# Side chains at the interface of a minibinder and a DUF1653 protein

The target is a DUF1653 domain-containing protein from Curtobacterium.

Target sequence: MSDDVTPGRYRHFKGGEYQVVLLAQDVETEDPVVVYQALYGEHGHWVRALADFSAHVSRDGYDGPRFVRLEA

Starting binder sequence: QRAEILSVEILSVDPYDPDDPDMATARVRIRIRVGGRERELIGDAAVPAKTKDPRRAFRRGAYILAAVFILEELAQ

Computed backbone of the complex, before any changes:
Amino acid sequence: MSDDVTPGRYRHFKGGEYQVVLLAQDVETEDPVVVYQALYGEHGHWVRALADFSAHVSRDGYDGPRFVRLEA
Amino acid sequence: QRAEILSVEILSVDPYDPDDPDMATARVRIRIRVGGRERELIGDAAVPAKTKDPRRAFRRGAYILAAVFILEELAQ
Repeated sequence: MSDDVTPGRYRHFKGGEYQVVLLAQDVETEDPVVVYQALYGEHGHWVRALADFSAHVSRDGYDGPRFVRLEA
Repeated sequence: QRAEILSVEILSVDPYDPDDPDMATARVRIRIRVGGRERELIGDAAVPAKTKDPRRAFRRGAYILAAVFILEELAQ
């Protein structure tokens, strides 16, 4: 149980579920990114920086991770 | 098999995502060629709403998605 993001299923704090497909990293200076796919609707692919994916959110009574891992 | 990113294009931008308002999002069109077959795909990128140059960041995300789409095509 680490705080690293790994491929697997996640839930966004607004309720949508996603499959993290992979992480990509630049070996020099670029921030790592997370590629994930919605498990609802048209199953679109998404990309964002790892720091944003794993950020803490405090809003409207919610106080926790933006995305929560659902399975190991 | 050969793979090539032909283009990426920002189709639309939401400067504040309604579901995650400290983020901006963009819908992007990606064109790739794999093994002589062209594909056009749609994806999305998210960056912090206060990003200094959000269009540059969206294009970088689009290139990352293009690489993922190429890998999926190669796995066919």

All structures here, and the effect of every swap, come from computed predictions rather than measurements.

## The binder's loop, helix and third strand

Binder loop residue D22 forms a salt bridge with target R66. True or false: the D22R variant is predicted to bind less tightly than the starting design does.

True, and by a wide margin. The variant has no reliable placement on the target, probably because the swap turns an attraction to R66 into a repulsion between arginines. The starting sequence remains the working design.

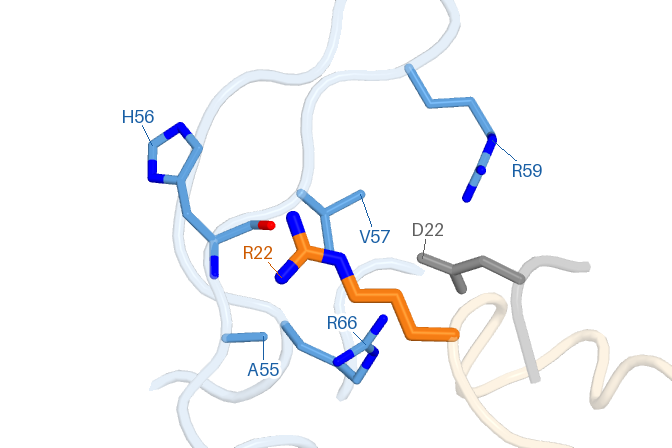
D22R, laid onto the earlier design's pose, with the old side chain in gray, the new one in orange and target residues including R59 and R66 in blue. Each close-up shows one of several predicted models, with close polar atoms joined by dashes; only those that persist from model to model count as bonds in the text.

On the binder's helix, L65 rests against target H45 and V47. Does L65E weaken or strengthen predicted binding?

It weakens it greatly, and no convincing complex emerges. Glutamate would have to give up water to lie against valine, a likely cost that leucine avoids. L65 stays.

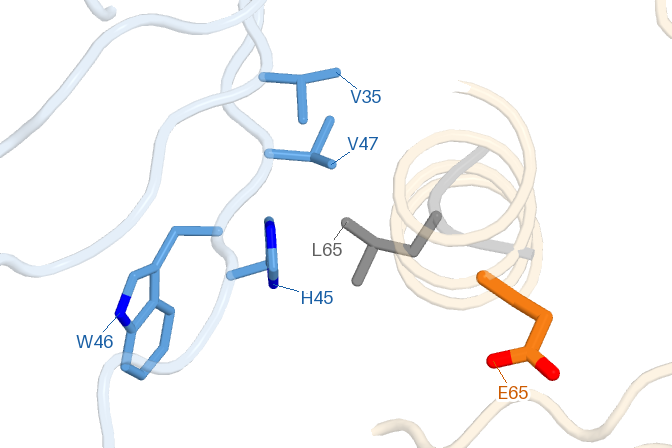
L65E beside target V35, H45, W46 and V47.

D44, in the binder's third strand, makes backbone-to-backbone hydrogen bonds with target H45 and V47 and touches W46. Does D44N do anything to predicted binding at all?

Yes, it strengthens it. N44 keeps those contacts and adds a hydrogen bond to the backbone of target H45. Unlike a charged aspartate, asparagine can donate a hydrogen bond from its side chain, which may explain the gain even though binder D20 loses its bond to target H12 and binder L65 leaves H45. D44N enters the working design.

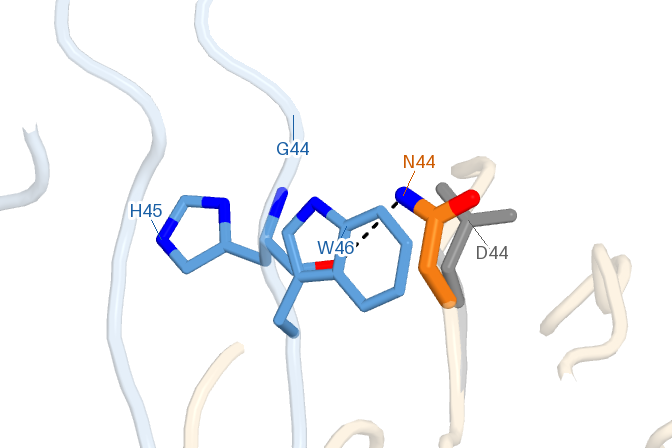
D44N with target G44, H45 and W46.

Further along that strand, binder P48 lies against target D52. True or false: the P48S variant is expected to bind less tightly than the working design does.

False; predicted binding is roughly equal. Serine only grazes D52, while binder D20 regains its hydrogen bond to target H12. The proline contact appears dispensable, but with no advantage to the swap, P48 is kept.

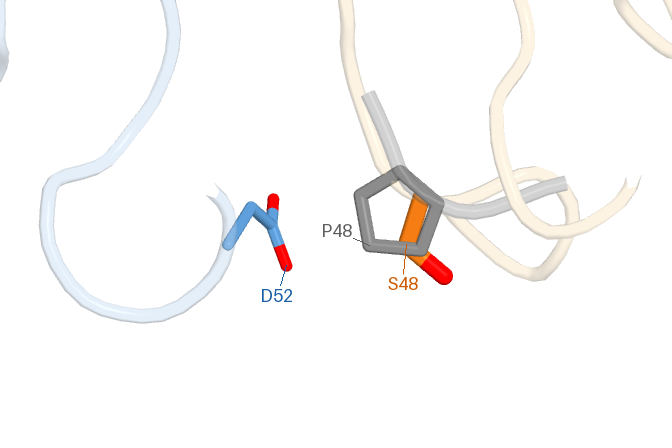
P48S next to target D52.

Binder helix residue E72 hydrogen-bonds to target H45. Does E72L weaken or strengthen binding in the prediction?

It strengthens it. Leucine gives up that bond and settles against target V21, suggesting that a nonpolar contact is worth more here than the polar one. Changes elsewhere may contribute: binder D20 bonds to target H12, binder R56 forms a salt bridge with target E28, and binder I64 reaches target D26. The working design becomes D44N/E72L.

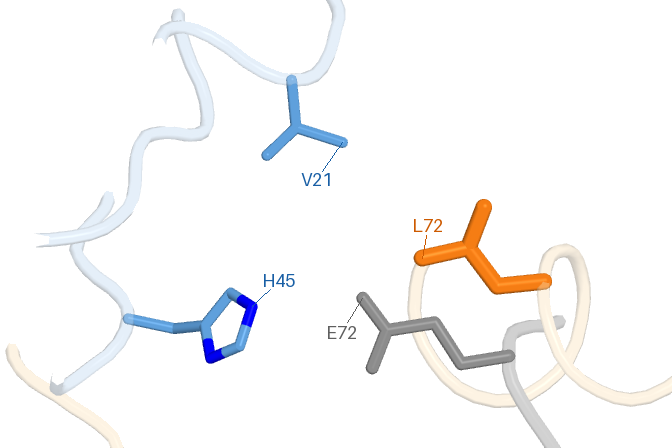
E72L with target V21 and H45.

## The strands beside target W46

A46, in the binder's third strand, touches target W46 and R48 and shares a backbone hydrogen bond with V47. Does A46L do anything to modelled binding?

Not really, it's neutral. Leucine keeps the same partners while nearby contacts shift. Binder D19 and D20 engage target R59, and binder D22 switches from target R59, its partner in the working design, to R66. Binder D20 also leaves target F13, and binder T25 leaves W46. These gains and losses may cancel, and A46 stays.

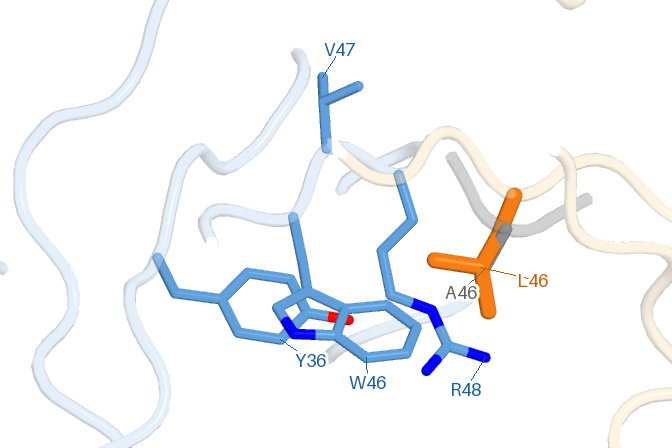
A46L among target Y36, W46, V47 and R48.

T25, in the binder's second strand, also leans on target W46. True or false: the T25I variant is predicted to bind less tightly than the working design does.

True, it is. Isoleucine still meets W46, but the salt bridge from binder R56 to target E28 disappears. A more hydrophobic side chain might seem a good match for tryptophan, and the local contacts do not explain the decline. The swap is dropped.

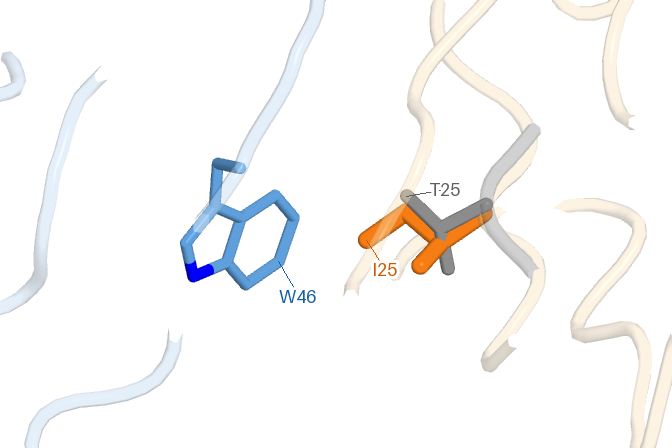
T25I against target W46.

T25F puts an aromatic ring in place of the same binder threonine beside target W46. Does it weaken or strengthen computed binding?

It weakens it. Phenylalanine touches W46, and binder D22 gains a salt bridge with target R66, but binder D20 loses target F13 and binder R56 again loses target E28. Both replacements are larger than threonine and lack its hydroxyl, so either size or polarity could matter. T25 is retained.

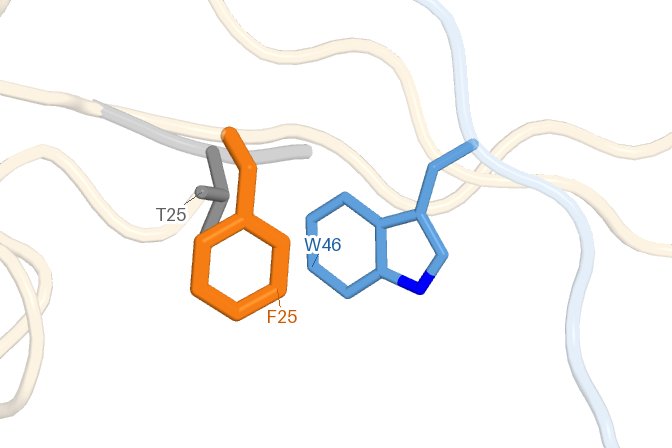
T25F against target W46.

## Around target V47 and R48

In the binder's loop, D20 forms salt bridges with target R48 and R66, hydrogen-bonds to H12, and lies against F13 and R66. Does D20M do anything to predicted binding at all?

Yes, it weakens it severely, leaving the binder without a dependable bound position. Methionine offers nonpolar surface but no charge to pair with the arginines, which is the likely problem. D20 stays.

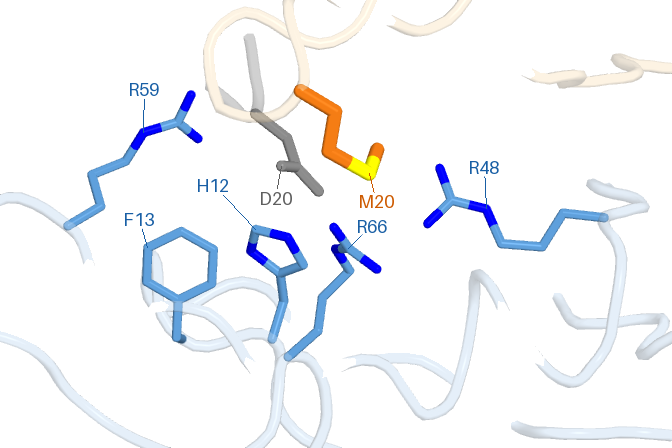
D20M amid target H12, F13, R48, R59 and R66.

Binder helix residue L65 now sits against target V35 and V47. True or false: the L65R variant is modelled as binding less tightly than the working design does.

True, far less tightly, and its placement on the target is uncertain. With both glutamate and arginine faring badly, this valine patch seems to want a nonpolar partner and to reject charge of either sign. The working design keeps leucine.

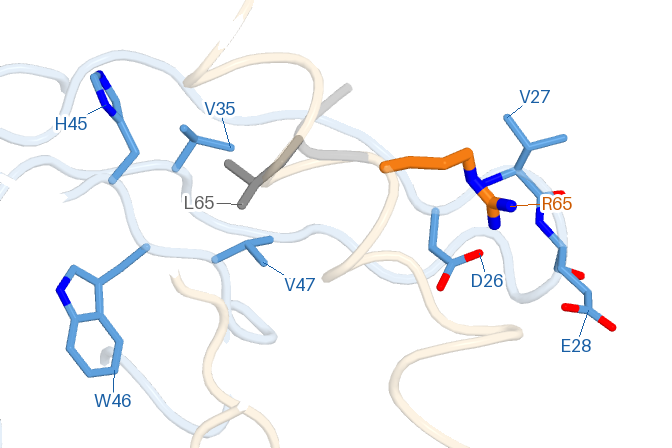
L65R, laid onto the earlier design's pose, near target residues including V35, H45 and V47.

Back on the third strand, binder A46 presents a methyl group to target W46 and R48 while its backbone pairs with V47. Does A46K weaken or strengthen predicted binding?

It weakens it sharply. Lysine preserves those contacts but brings a positive charge close to R48, while binder D20 loses target F13 and binder P48 loses target D52. Since leucine is tolerated here, repulsion is a likelier cause than bulk alone. The swap is set aside.

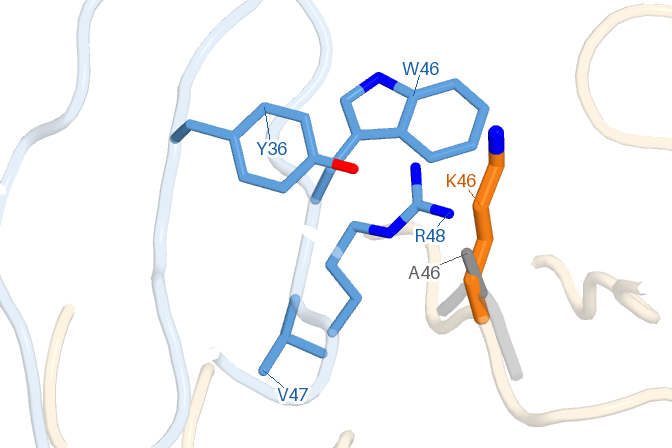
A46K among target Y36, W46, V47 and R48.

D20K reverses the charge of the binder loop aspartate that pairs with target R48 and R66 and contacts H12 and F13. Does it do anything to computed binding?

Yes, it weakens it drastically, and no trustworthy bound arrangement is found. Lysine probably repels the arginines, but uncharged methionine also does very poorly, so losing the carboxylate may be enough to account for both results. D20 remains.

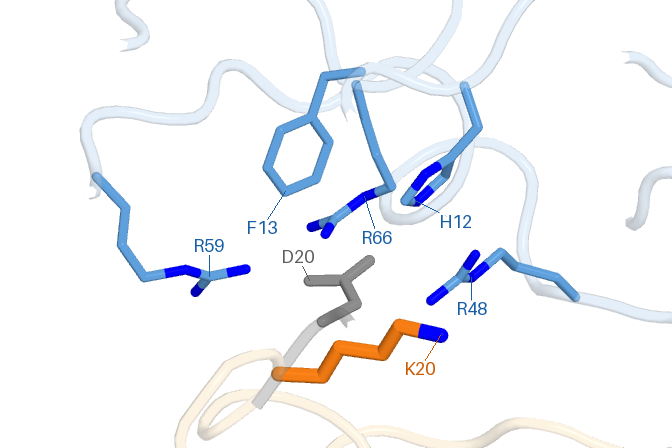
D20K amid target H12, F13, R48, R59 and R66.

## The helix face and its surroundings

G61, on the binder's helix, makes only glancing contact with target V47. True or false: the G61L variant is predicted to bind less tightly than the working design does.

False; it is predicted to bind more tightly. Leucine reaches target V33, V47 and R48, apparently filling space that glycine leaves empty, and it generally suits a helix better too. The gain comes despite binder A46 losing target W46 and binder R56 losing target E28. The working design is now D44N/G61L/E72L.

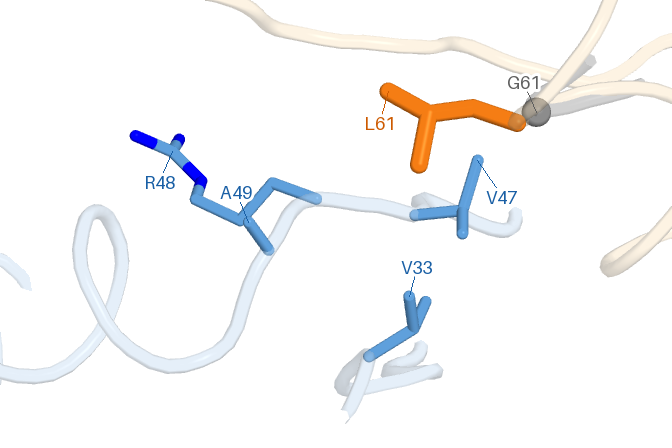
G61L facing target V33, V47, R48 and A49.

The ring of binder helix residue F69 lies against target H45. Does F69L weaken or strengthen modelled binding?

Neither; it's steady. Leucine maintains the contact with H45, and binder L65 now touches that histidine as well. An aromatic ring seems unnecessary here, though removing it brings no benefit, so F69 stays.

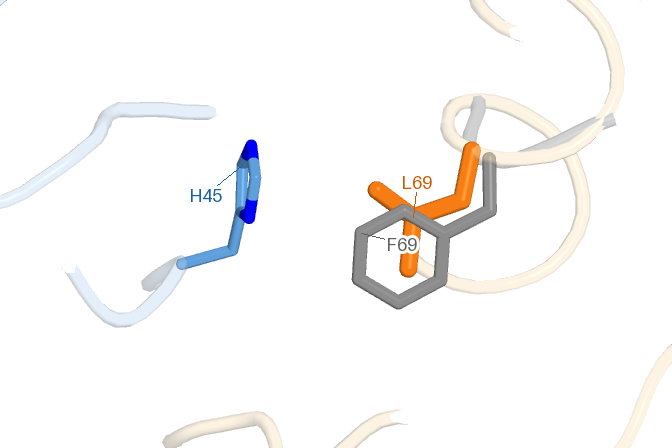
F69L beside target H45.

Binder loop residue D19 touches target K14. Does D19W do anything to predicted binding at all?

Not really, it's neutral. For all its size, tryptophan merely brushes target H12, F13 and K14. This position probably lies at the rim of the interface, where its charge matters much less than that of binder D20 next door. D19 is kept.

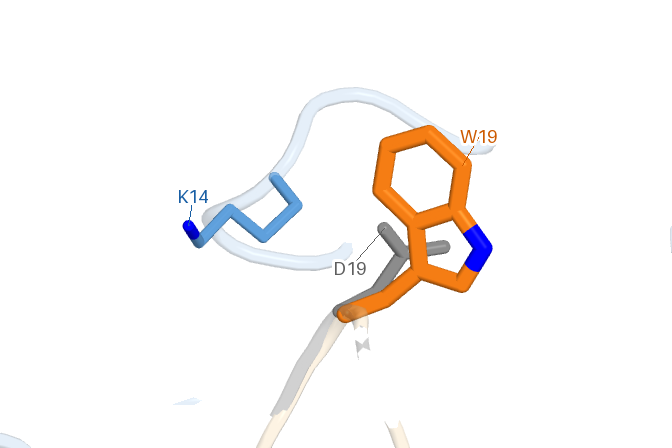
D19W near target K14.

A45, in the binder's third strand, only just reaches target V47. True or false: the A45W variant is expected to bind less tightly than the working design does.

True, and the predicted loss is large. No reliable complex is available to show why. Position 45 lies between the two binder residues that pair with the target's backbone, so a bulky ring could obstruct that pairing or disturb the binder's own fold. Sparse contact need not mean spare room, and A45 stays.

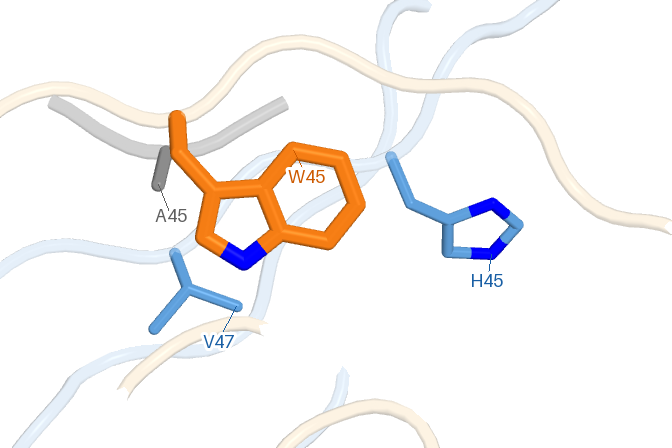
A45W with target H45 and V47.

Binder helix residue L61 nestles against target V33, V47 and R48. Does L61W weaken or strengthen computed binding?

It weakens it. Tryptophan keeps those partners, reaches target A49 and hydrogen-bonds to target D26. However, binder D20 and M23 no longer pack against target R66, and binder L65 loses target V35. The ring may overfill the space that leucine fits, gaining local contacts at the expense of the wider interface. L61 is retained.

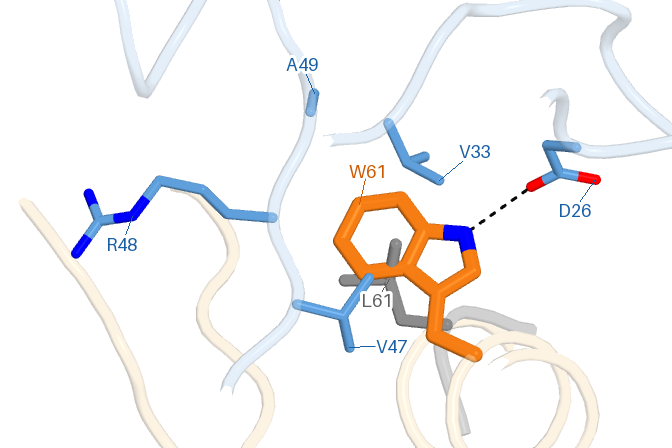
L61W among target D26, V33, V47, R48 and A49.

Toward the end of the binder's helix, L72 rests on target V21. Does L72F do anything to expected binding?

Not really, it's about the same. Phenylalanine also lies against V21, which suggests that either nonpolar side chain can serve. The working design keeps L72.

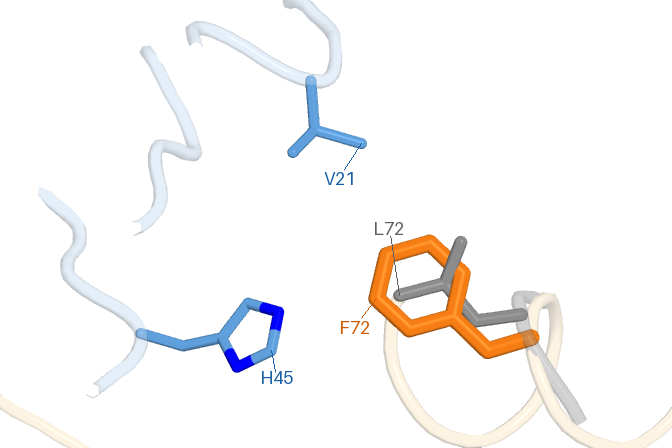
L72F with target V21 and H45.

Binder helix residue I64 contacts target D26 and V33. True or false: the I64A variant is predicted to bind less tightly than the working design does.

False; predicted binding is roughly equal. Alanine only skims target Q25 and V33, while binder R56 recovers its salt bridge with target E28. Either the isoleucine contributes little or the salt bridge makes up for its loss. I64 stays.

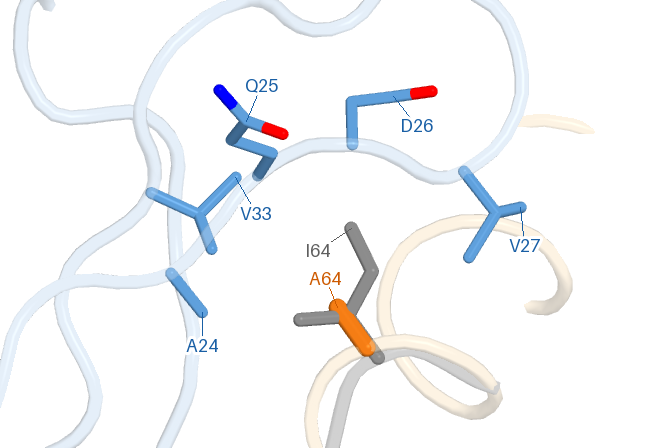
I64A near target A24, Q25, D26, V27 and V33.

## The interface as a whole

The best design in the series is D44N/G61L/E72L, which is predicted to bind far better than the starting design.

Its sequence: QRAEILSVEILSVDPYDPDDPDMATARVRIRIRVGGRERELIGNAAVPAKTKDPRRAFRRLAYILAAVFILLELAQ

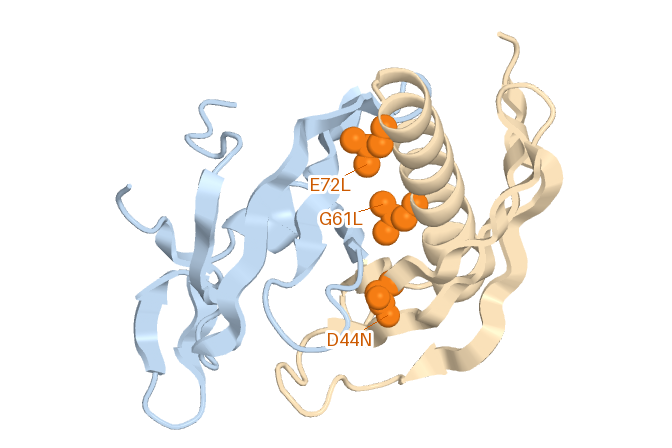
The whole final complex, with the target in pale blue, the binder in pale orange and the side chains changed by D44N/G61L/E72L as orange spheres.

The predictions favor a binder strand that pairs with the backbone of target H45 and V47. Asparagine is preferred to aspartate at binder position 44, probably for its extra hydrogen bond. Alanine suits position 45, and position 46 accepts alanine or leucine. On the binder's second strand, threonine at 25 does better beside target W46 than either larger hydrophobic residue tried.

Along the binder's helix, they favor nonpolar side chains sized to the target's valine-rich surface: leucine at 61 against target V33 and V47, leucine at 65 against target V35 and V47, and leucine or phenylalanine at 72 against target V21. In the binder's loop, they favor aspartates at 20 and 22, facing the target's arginines R48, R59 and R66. Binder positions 19, 48, 64 and 69 look more forgiving, though each is judged on a single swap.

The changes to avoid in the binder, according to these predictions, are removing the acid at 20, placing a positive charge at 20, 22 or 46, putting either charge at 65, and introducing tryptophan at 45 or 61.